Client: One residue stands out at this site: its only proline, in a loop of the target flanked by helices. What are we looking at?

Consultant: The target is a chorismate mutase domain-containing protein from Methanomicrobia, and the binder is a small three-helix protein. Nothing here was measured in a laboratory: structures and binding effects alike are computational predictions.

Target sequence: MPHRVERLQEIRRKIDEIDDAIAELLIKRMKYARQARAEKMRMKMPVTDLQREKEVIERWRAHARRGNNEVSEDLLQRIAELVTEYTRREELRDAKKMEIEIETE

Starting binder: QSFVREIFKILREMYDRGDGSDAMREFYVDVVLRIAQSRREKGGGITAEEVFKIIKEVAEQLRKQYDGLEEDMAEVIEEAIKRIEELAKKEKKE

Predicted complex (target, then binder):
Amino acid sequence: MPHRVERLQEIRRKIDEIDDAIAELLIKRMKYARQARAEKMRMKMPVTDLQREKEVIERWRAHARRGNNEVSEDLLQRIAELVTEYTRREELRDAKKMEIEIETE
Amino acid sequence: QSFVREIFKILREMYDRGDGSDAMREFYVDVVLRIAQSRREKGGGITAEEVFKIIKEVAEQLRKQYDGLEEDMAEVIEEAIKRIEELAKKEKKE
């Protein structure tokens, strides 16, 4: 019995480490998304890119297929959709902020 | 300046009338951010001609992405241009 409790606790610690890493990588991804947006603005390119978003989502789905669907393709697709959605929410928030800053000149 | 503020008000009104569609949201975001960036590069100023150029460029880019929404975008662009032209006339009377 103690051996099984120790095994469960070990597995939980590994899960906690993975969850920490996922969260850190998501934060880092949002940082790079902001950097990409800044570069697009400097280059006079569109900030929004529907084709790029489709490519990102497909990239996440492909990982599920390469992993023999141990994690569902739908799960990875939905996570990718959330990540791209929140990038767009930041863009909208930034646009509204620019309006306010310019209005207060 | 008040000219840019009125442009943003017009753009926001057009976005609201467009049902908050993805295309209208992206038109609003790209135009506003491009205007803000151009002003920053030029020390806070932007002309009506520069705004017209930005609006047209963003519209063309989005039309390529949103094939089924072209007519709605054209109507938004035409109305925005007309209102901005009217603002420019008002500003010159100052």

Consultant: That proline is P46, followed by V47 and T48. Beside the loop lie target helices offering greasy residues such as M41, L92, A95 and M98, among charged ones such as R88 and E99. Binder helix 2 covers most of this, with help from helices 1 and 3. Each variant is compared with the running best, at first the starting binder, and only a predicted improvement is carried forward.

Client: Take R5K + F8M + A36Q + R39T. On helix 1, R5 packs against target E103 and F8 against E99 and I102. On helix 2, A36 meets M98, while R39 contacts I102 and pairs with E105. Explain what this is predicted to do to binding.

Consultant: It is predicted to impair binding. The modelled complex is too uncertain to read new contacts. Losing R39's charge may matter, since threonine cannot form a salt bridge with E105, but the mutations aren't separated.

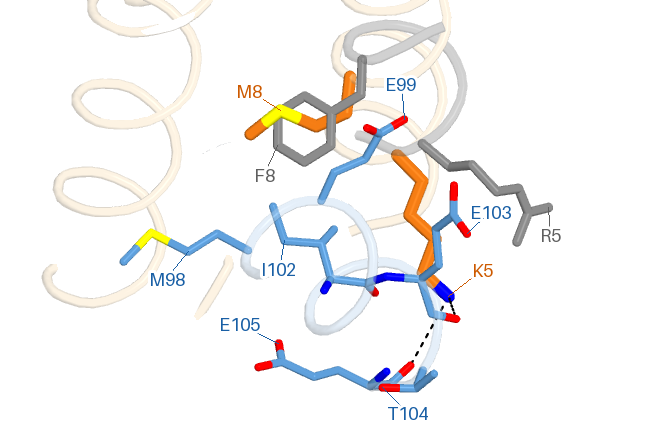
R5K and F8M near target M98, E99, I102, E103, T104 and E105, with old side chains gray, new ones orange and target residues blue. Dashes in these pictures mark polar contacts in a single prediction; the text follows the consensus of the predictions, so the two can differ.

Client: Now V29Y, in helix 2. V29 packs against target E91 and L92. Which direction does predicted binding move?

Consultant: Downward, by prediction. Again the model gives no reliable placement for the new side chain. One inference is that tyrosine is too bulky for a space that valine fills.

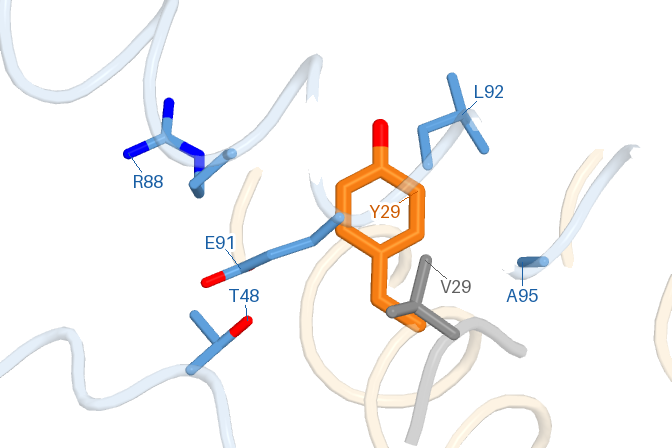
V29Y near target T48, R88, E91, L92 and A95.

Client: Q1R is at the binder's front end, in a loop, where Q1 only grazes target E105. Is this variant predicted to bind better or worse than the running best?

Consultant: Neither; the prediction is about the same. R1 settles on no lasting target contact, although binder E26 now packs against target L50. The flat result fits a position that hardly engages the target to begin with.

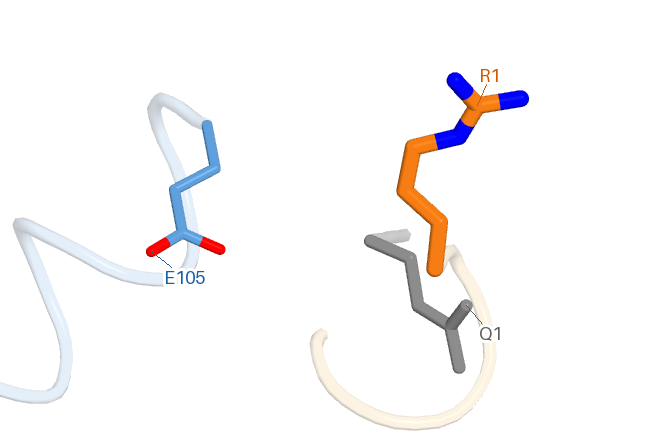
Q1R near target E105.

Client: How does F8W + Y28W + L33Y + E41L fare? F8 packs on target E99 and I102. In helix 2, Y28 covers L92 and K96 and hydrogen-bonds to E99, L33 packs on M41, D94 and A95, and E41 pairs with K44.

Consultant: It is expected to fare worse. No dependable contacts can be read from the model. Leucine cannot replace E41's salt bridge with K44, which may contribute, but the result belongs to the whole group.

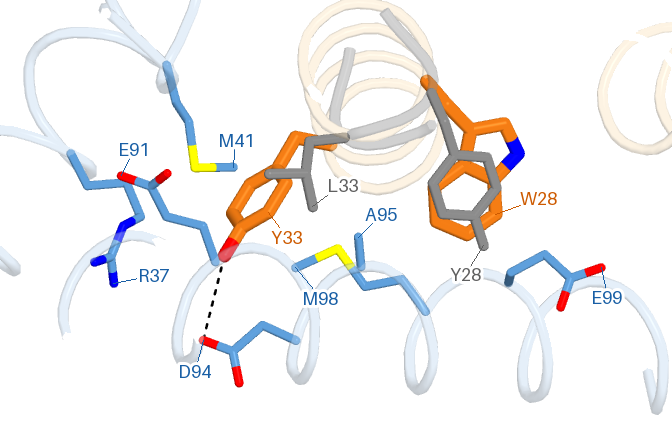
L33Y and Y28W near target R37, M41, E91, D94, A95, M98 and E99.

Client: Is A36L tolerated without loss of predicted affinity? A36 is a small helix 2 residue against target M98.

Consultant: No, the predicted loss is large. The new side chain has no trustworthy position in the model. Leucine is much larger than alanine, so crowding is a reasonable inference.

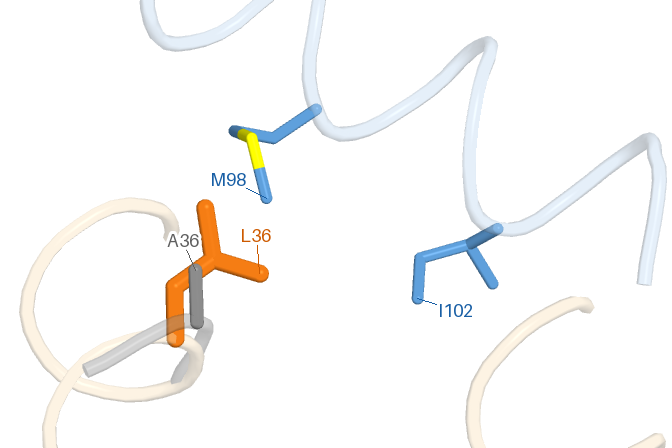
A36L near target M98 and I102.

Client: Next is D30N, facing the loop from helix 2. D30 hydrogen-bonds to the backbone of target V47 and to T48. What is the mutation predicted to do?

Consultant: It is predicted to enhance binding, so D30N is carried forward. N30 keeps the hydrogen bond to V47's backbone and packs on P46, though the one to T48 is no longer seen. Perhaps a neutral side chain that can still hydrogen-bond suits this loop better than a charged one.

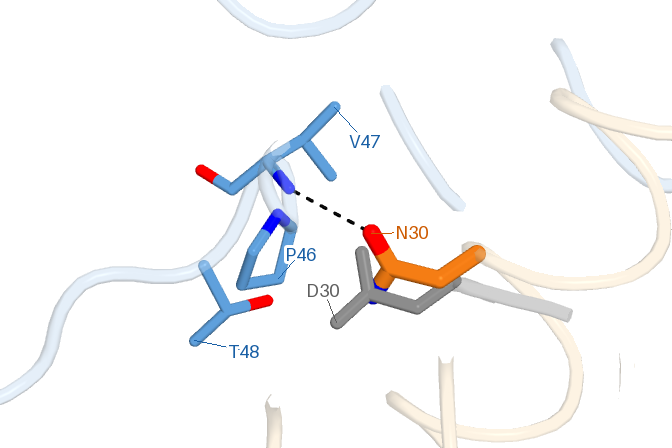
D30N near target P46, V47 and T48.

Client: With N30 in place, consider V32I + L33I + R40A + Y66F. V32 packs on target A95, L33 on M41, D94 and A95, and helix 3's Y66 on L50, while R40 only brushes M98. Which way does predicted binding go?

Consultant: Downward, according to the predictions. I32 adds contact with E99, and F66 stays on L50. But I33 touches only V47, giving up its earlier partners, and A40 touches nothing. That shrunken contact at 33 may hurt, though the group hides each mutation's share.

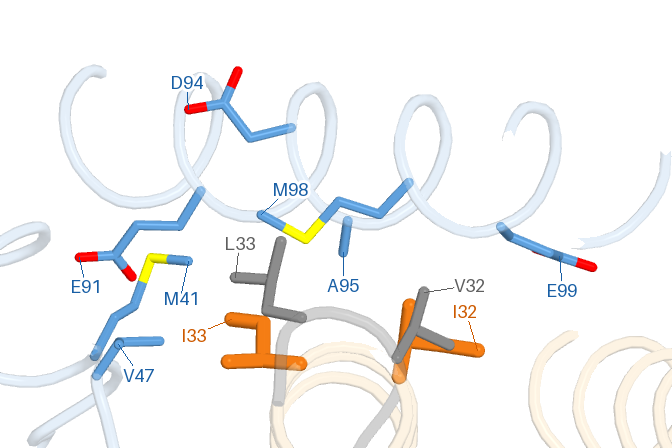
L33I and V32I near target M41, V47, E91, D94, A95, M98 and E99.

Client: What about L33Y alone, from the same running best, where L33 packs on target M41, D94 and A95? Is it predicted to be better or worse?

Consultant: Better, by prediction, and L33Y joins D30N in the running best. Y33 spreads over R37, M41, V47, A95 and M98. The likely reason is that a larger aromatic side chain covers more of this mostly greasy patch. The earlier group containing L33Y therefore says little against tyrosine here.

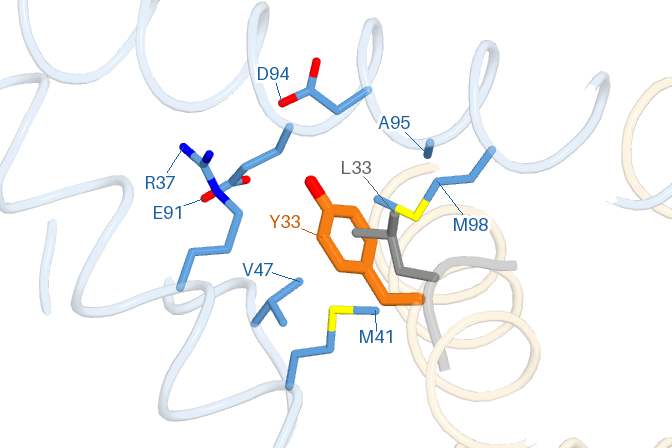
L33Y near target R37, M41, V47, E91, D94, A95 and M98.

Client: Then E26L + N30V + R34D + Q37V, all in helix 2. E26 hydrogen-bonds to target T48 and packs on it and L50. N30 holds P46, V47 and T48, R34 packs on K44 and hydrogen-bonds to its backbone, and Q37 packs on M41 and R42. How does it fare?

Consultant: Far worse, as modelled. L26 still packs on T48 and L50 but loses its hydrogen bond. V30 only grazes the loop, D34 leaves K44 for a marginal touch on M45, and V37 keeps just M41. Lost polar contacts offer a plausible joint explanation.

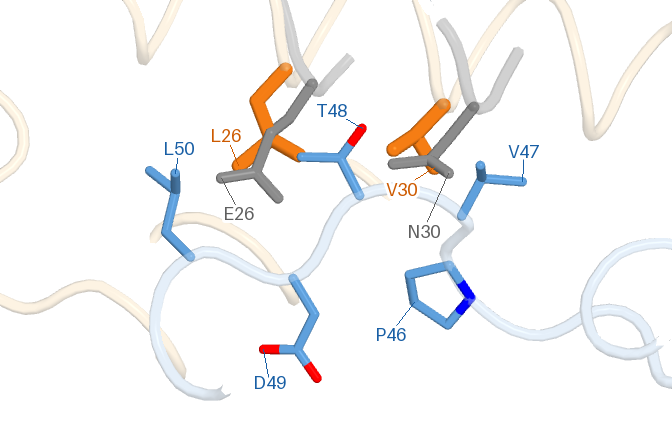
N30V and E26L near target P46, V47, T48, D49 and L50.

Client: Is R12F + R39E + R40N + Q61P tolerated? R12, in helix 1, pairs with target E99 and E103. R39 pairs with E105 and packs on I102, R40 has no steady contact, and helix 3's Q61 packs on P46 and hydrogen-bonds to K44's backbone.

Consultant: No, a large loss of affinity is predicted. F12 moves to K96, E39 retains only I102, and neither N40 nor P61 has a steady contact. Removing positive charges that face acidic target residues probably hurts, but the mutations were not tested apart.

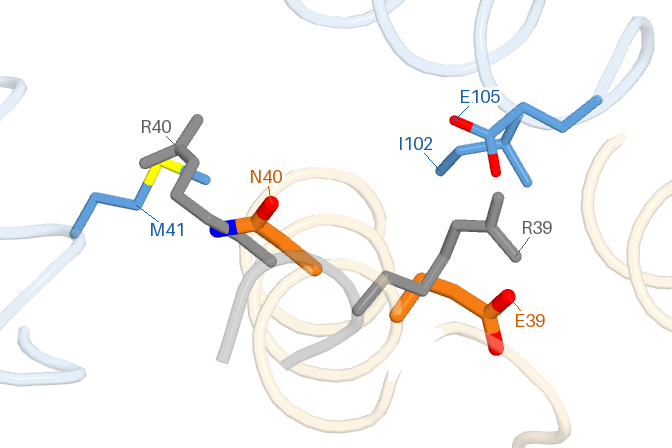
R39E and R40N near target M41, I102 and E105.

Client: Explain what F8L is predicted to do to binding. In the running best, F8 packs on target E99, I102 and E103.

Consultant: It is predicted to leave binding unchanged, so F8 stays. L8 keeps E99 and I102 but not E103. Leucine is also greasy, which may be enough at this spot.

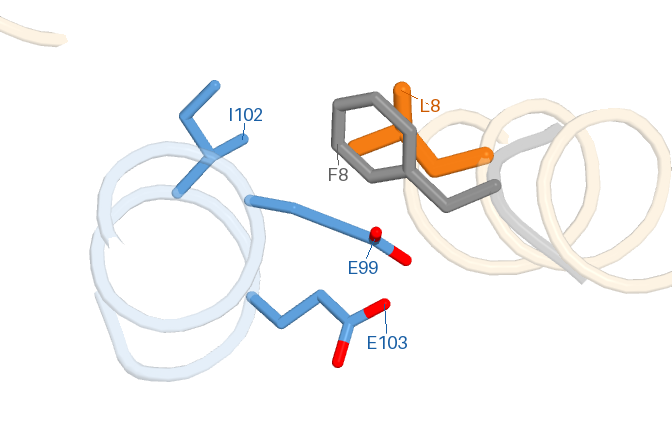
F8L near target E99, I102 and E103.

Client: R25T is in helix 2. R25 packs along target R88 even though both are positively charged. Which direction?

Consultant: Downward, in the predictions. T25 has no steady contact with the target, and binder Q65 trades its packing on P46 for a hydrogen bond to D49. Threonine is probably too short to replace arginine's reach.

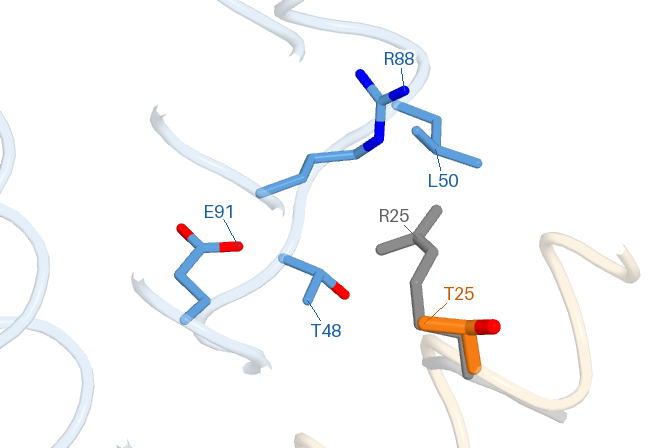
R25T near target T48, L50, R88 and E91.

Client: Back to position 29, now with V29M. V29 packs on target T48, E91, L92 and A95. Is the variant predicted to bind better or worse than the running best?

Consultant: Far worse, by prediction. M29 keeps E91 and L92 but loses T48 and A95, and R25 gives up its packing on R88. Like tyrosine, methionine is larger than valine, so limited room remains a fair inference.

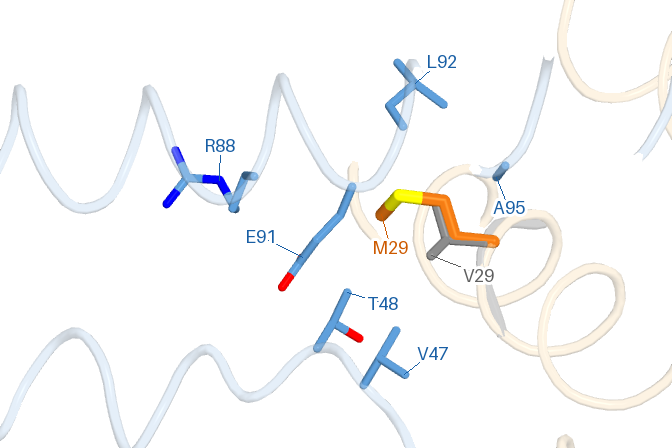
V29M near target V47, T48, R88, E91, L92 and A95.

Client: How does Y15M + M24L + E26D + A36T compare? Helix 1's Y15 packs on target L92, and M24 has no steady contact. E26 hydrogen-bonds to T48 and packs on it and L50, and A36 packs on M98.

Consultant: It is predicted to fare better, and all these mutations are carried forward together. M15 stays on L92, and L24 still touches nothing. D26 keeps T48 and gains a salt bridge with R88, while T36 adds M41 to M98. R25 also pairs with E85. The added charge pairing may help, but no single mutation can claim the gain.

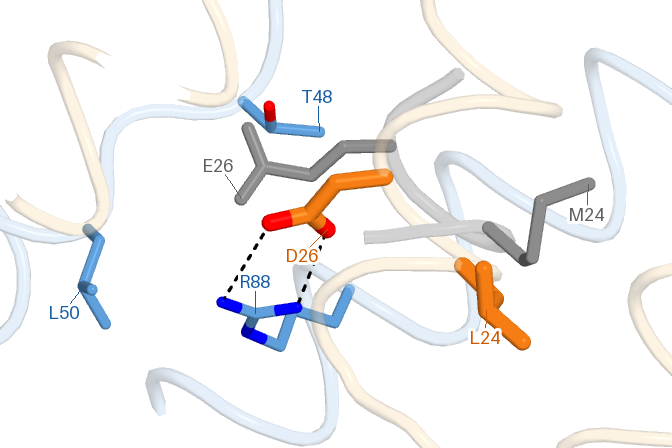
E26D and M24L near target T48, L50 and R88.

Client: Is Y33E tolerated in this new running best? Y33 hydrogen-bonds to target R37 and packs on it, M41, V47, A95 and M98.

Consultant: No, a large loss is expected. E33 still packs on M41, V47 and M98 but loses R37 and A95. A negative charge is probably a poor fit among so many greasy neighbors.

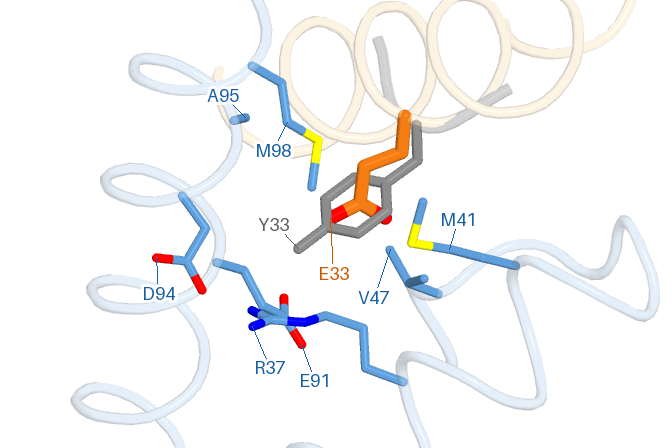
Y33E near target R37, M41, V47, E91, D94, A95 and M98.

Client: Explain Y28W + N30M + R34D + Y66Q. Y28 packs on target L92 and K96 and hydrogen-bonds to E99. N30 hydrogen-bonds to V47 and T48 and packs on P46, R34 packs on K44, and Y66 on L50.

Consultant: Binding is predicted to be strongly impaired. W28 adds A95 but loses the hydrogen bond to E99. M30 keeps only P46, D34 has no steady contact, and Q66 stays on L50. Methionine's side chain cannot replace N30's hydrogen bonds, a likely part of a combined effect.

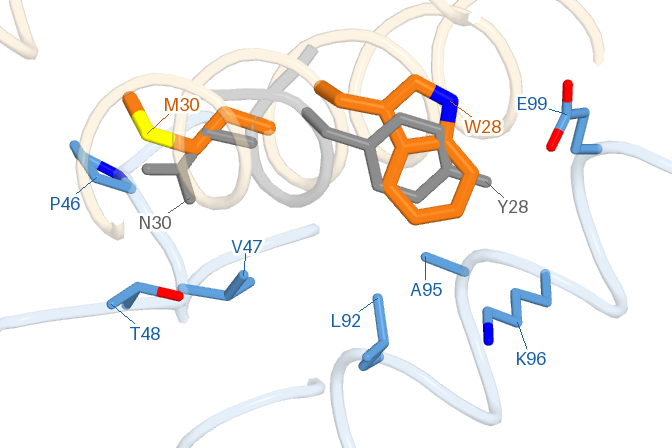
Y28W and N30M near target P46, V47, T48, L92, A95, K96 and E99.

Client: And D26A + Y28M + V29A + S38L? D26 pairs with target R88 and packs on T48, Y28 holds L92, K96 and E99, V29 packs on T48, E91 and L92, and S38 just brushes K44.

Consultant: Binding moves steeply downward in the predictions. A26 and A29 make only marginal contacts, M28 keeps just E99, and L38 has none that lasts. The smaller side chains at 26 and 29 plausibly leave surface uncovered, though the shares are unknown.

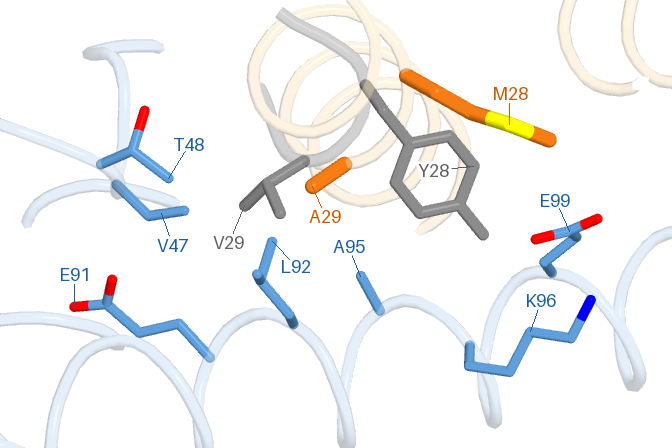
V29A and Y28M near target V47, T48, E91, L92, A95, K96 and E99.

Client: Is R25I + Y33H + R34K + E41N predicted to bind better or worse? R25 pairs with target E85 and packs on R88 and L92. Y33 covers R37, M41, V47, A95 and M98, R34 packs on K44, and E41 pairs with K44.

Consultant: Far worse, by prediction. I25 keeps only L92, H33 loses R37, and K34 and N41 hardly reach K44. Losing the charge pairs at 25 and 41 may explain part of it; the group does not show how much.

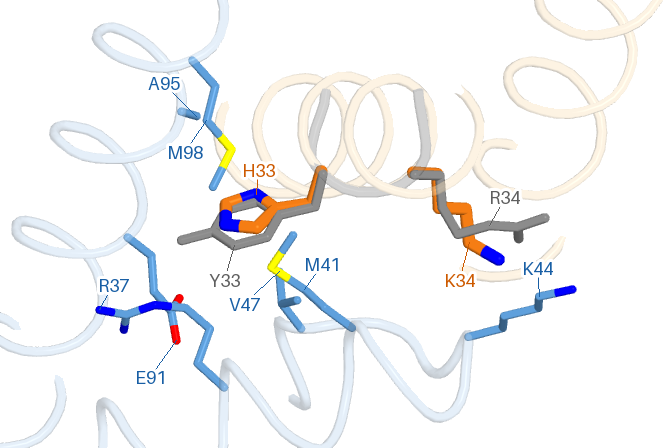
Y33H and R34K near target R37, M41, K44, V47, E91, A95 and M98.

Client: How does D22R fare? D22 sits early in helix 2 and packs on target R88.

Consultant: About equally, as predicted, so D22 stays. R22 packs on L50 and R88 and pairs with E53, but the salt bridges from R25 to E85 and D26 to R88 disappear. Gains and losses in charge pairing may roughly cancel.

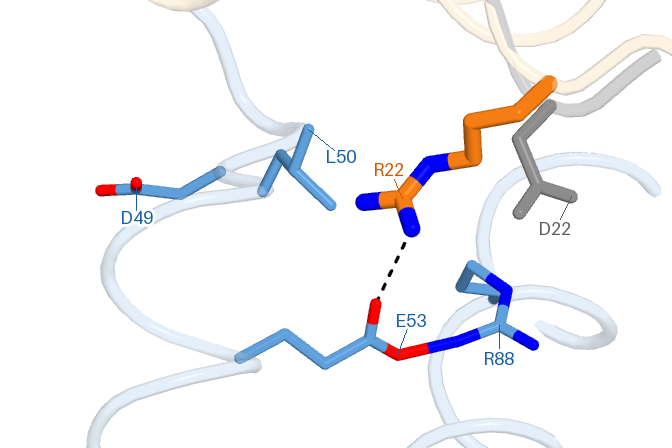
D22R near target D49, L50, E53 and R88.

Client: Which design is the overall best in the predictions?

Consultant: The one carrying D30N + L33Y + Y15M + M24L + E26D + A36T, whose computed binding is far stronger than the starting binder's.

Final binder: QSFVREIFKILREMMDRGDGSDALRDFYVNVVYRITQSRREKGGGITAEEVFKIIKEVAEQLRKQYDGLEEDMAEVIEEAIKRIEELAKKEKKE

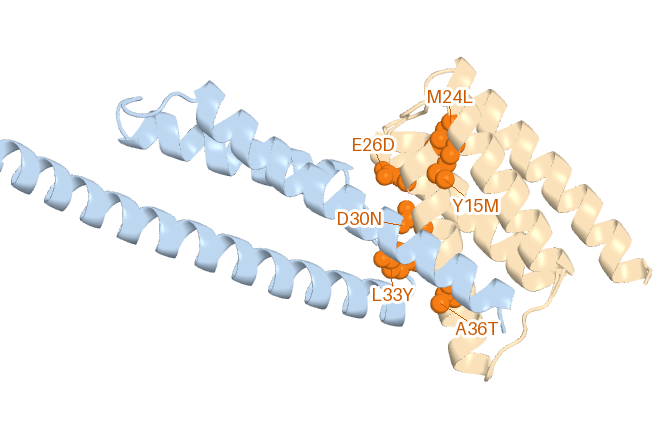
The whole final complex, with the target pale blue, the binder pale orange and side chains that differ from the start as orange spheres.

Client: So what does this target want from a binder?

Consultant: The predictions favor a helix 2 that mixes greasy and polar contacts. Position 33 wants tyrosine over M41, V47, A95 and M98; glutamate is strongly disfavored there. Position 30 wants asparagine, neutral and able to hydrogen-bond with the P46 to T48 loop. Position 29 wants valine, since tyrosine and methionine each lose alone, and alanine appears only in a losing group.

Position 25 favors arginine over threonine. At 36, avoid leucine; threonine sits in a winning group, so its own value is unproven. The same doubt covers aspartate at 26, though leucine and alanine there occur only in losing groups. Group results also lean toward keeping Y28, R34 and E41, and the arginines at 12 and 39 that face acidic target residues.

Position 8 accepts phenylalanine or leucine, and positions 1 and 22 tolerate the arginines tried. Above all, the predictions favor avoiding a negative charge in the greasy patch, side chains larger than valine at 29, leucine at 36, and swaps that give up the loop's hydrogen bonds.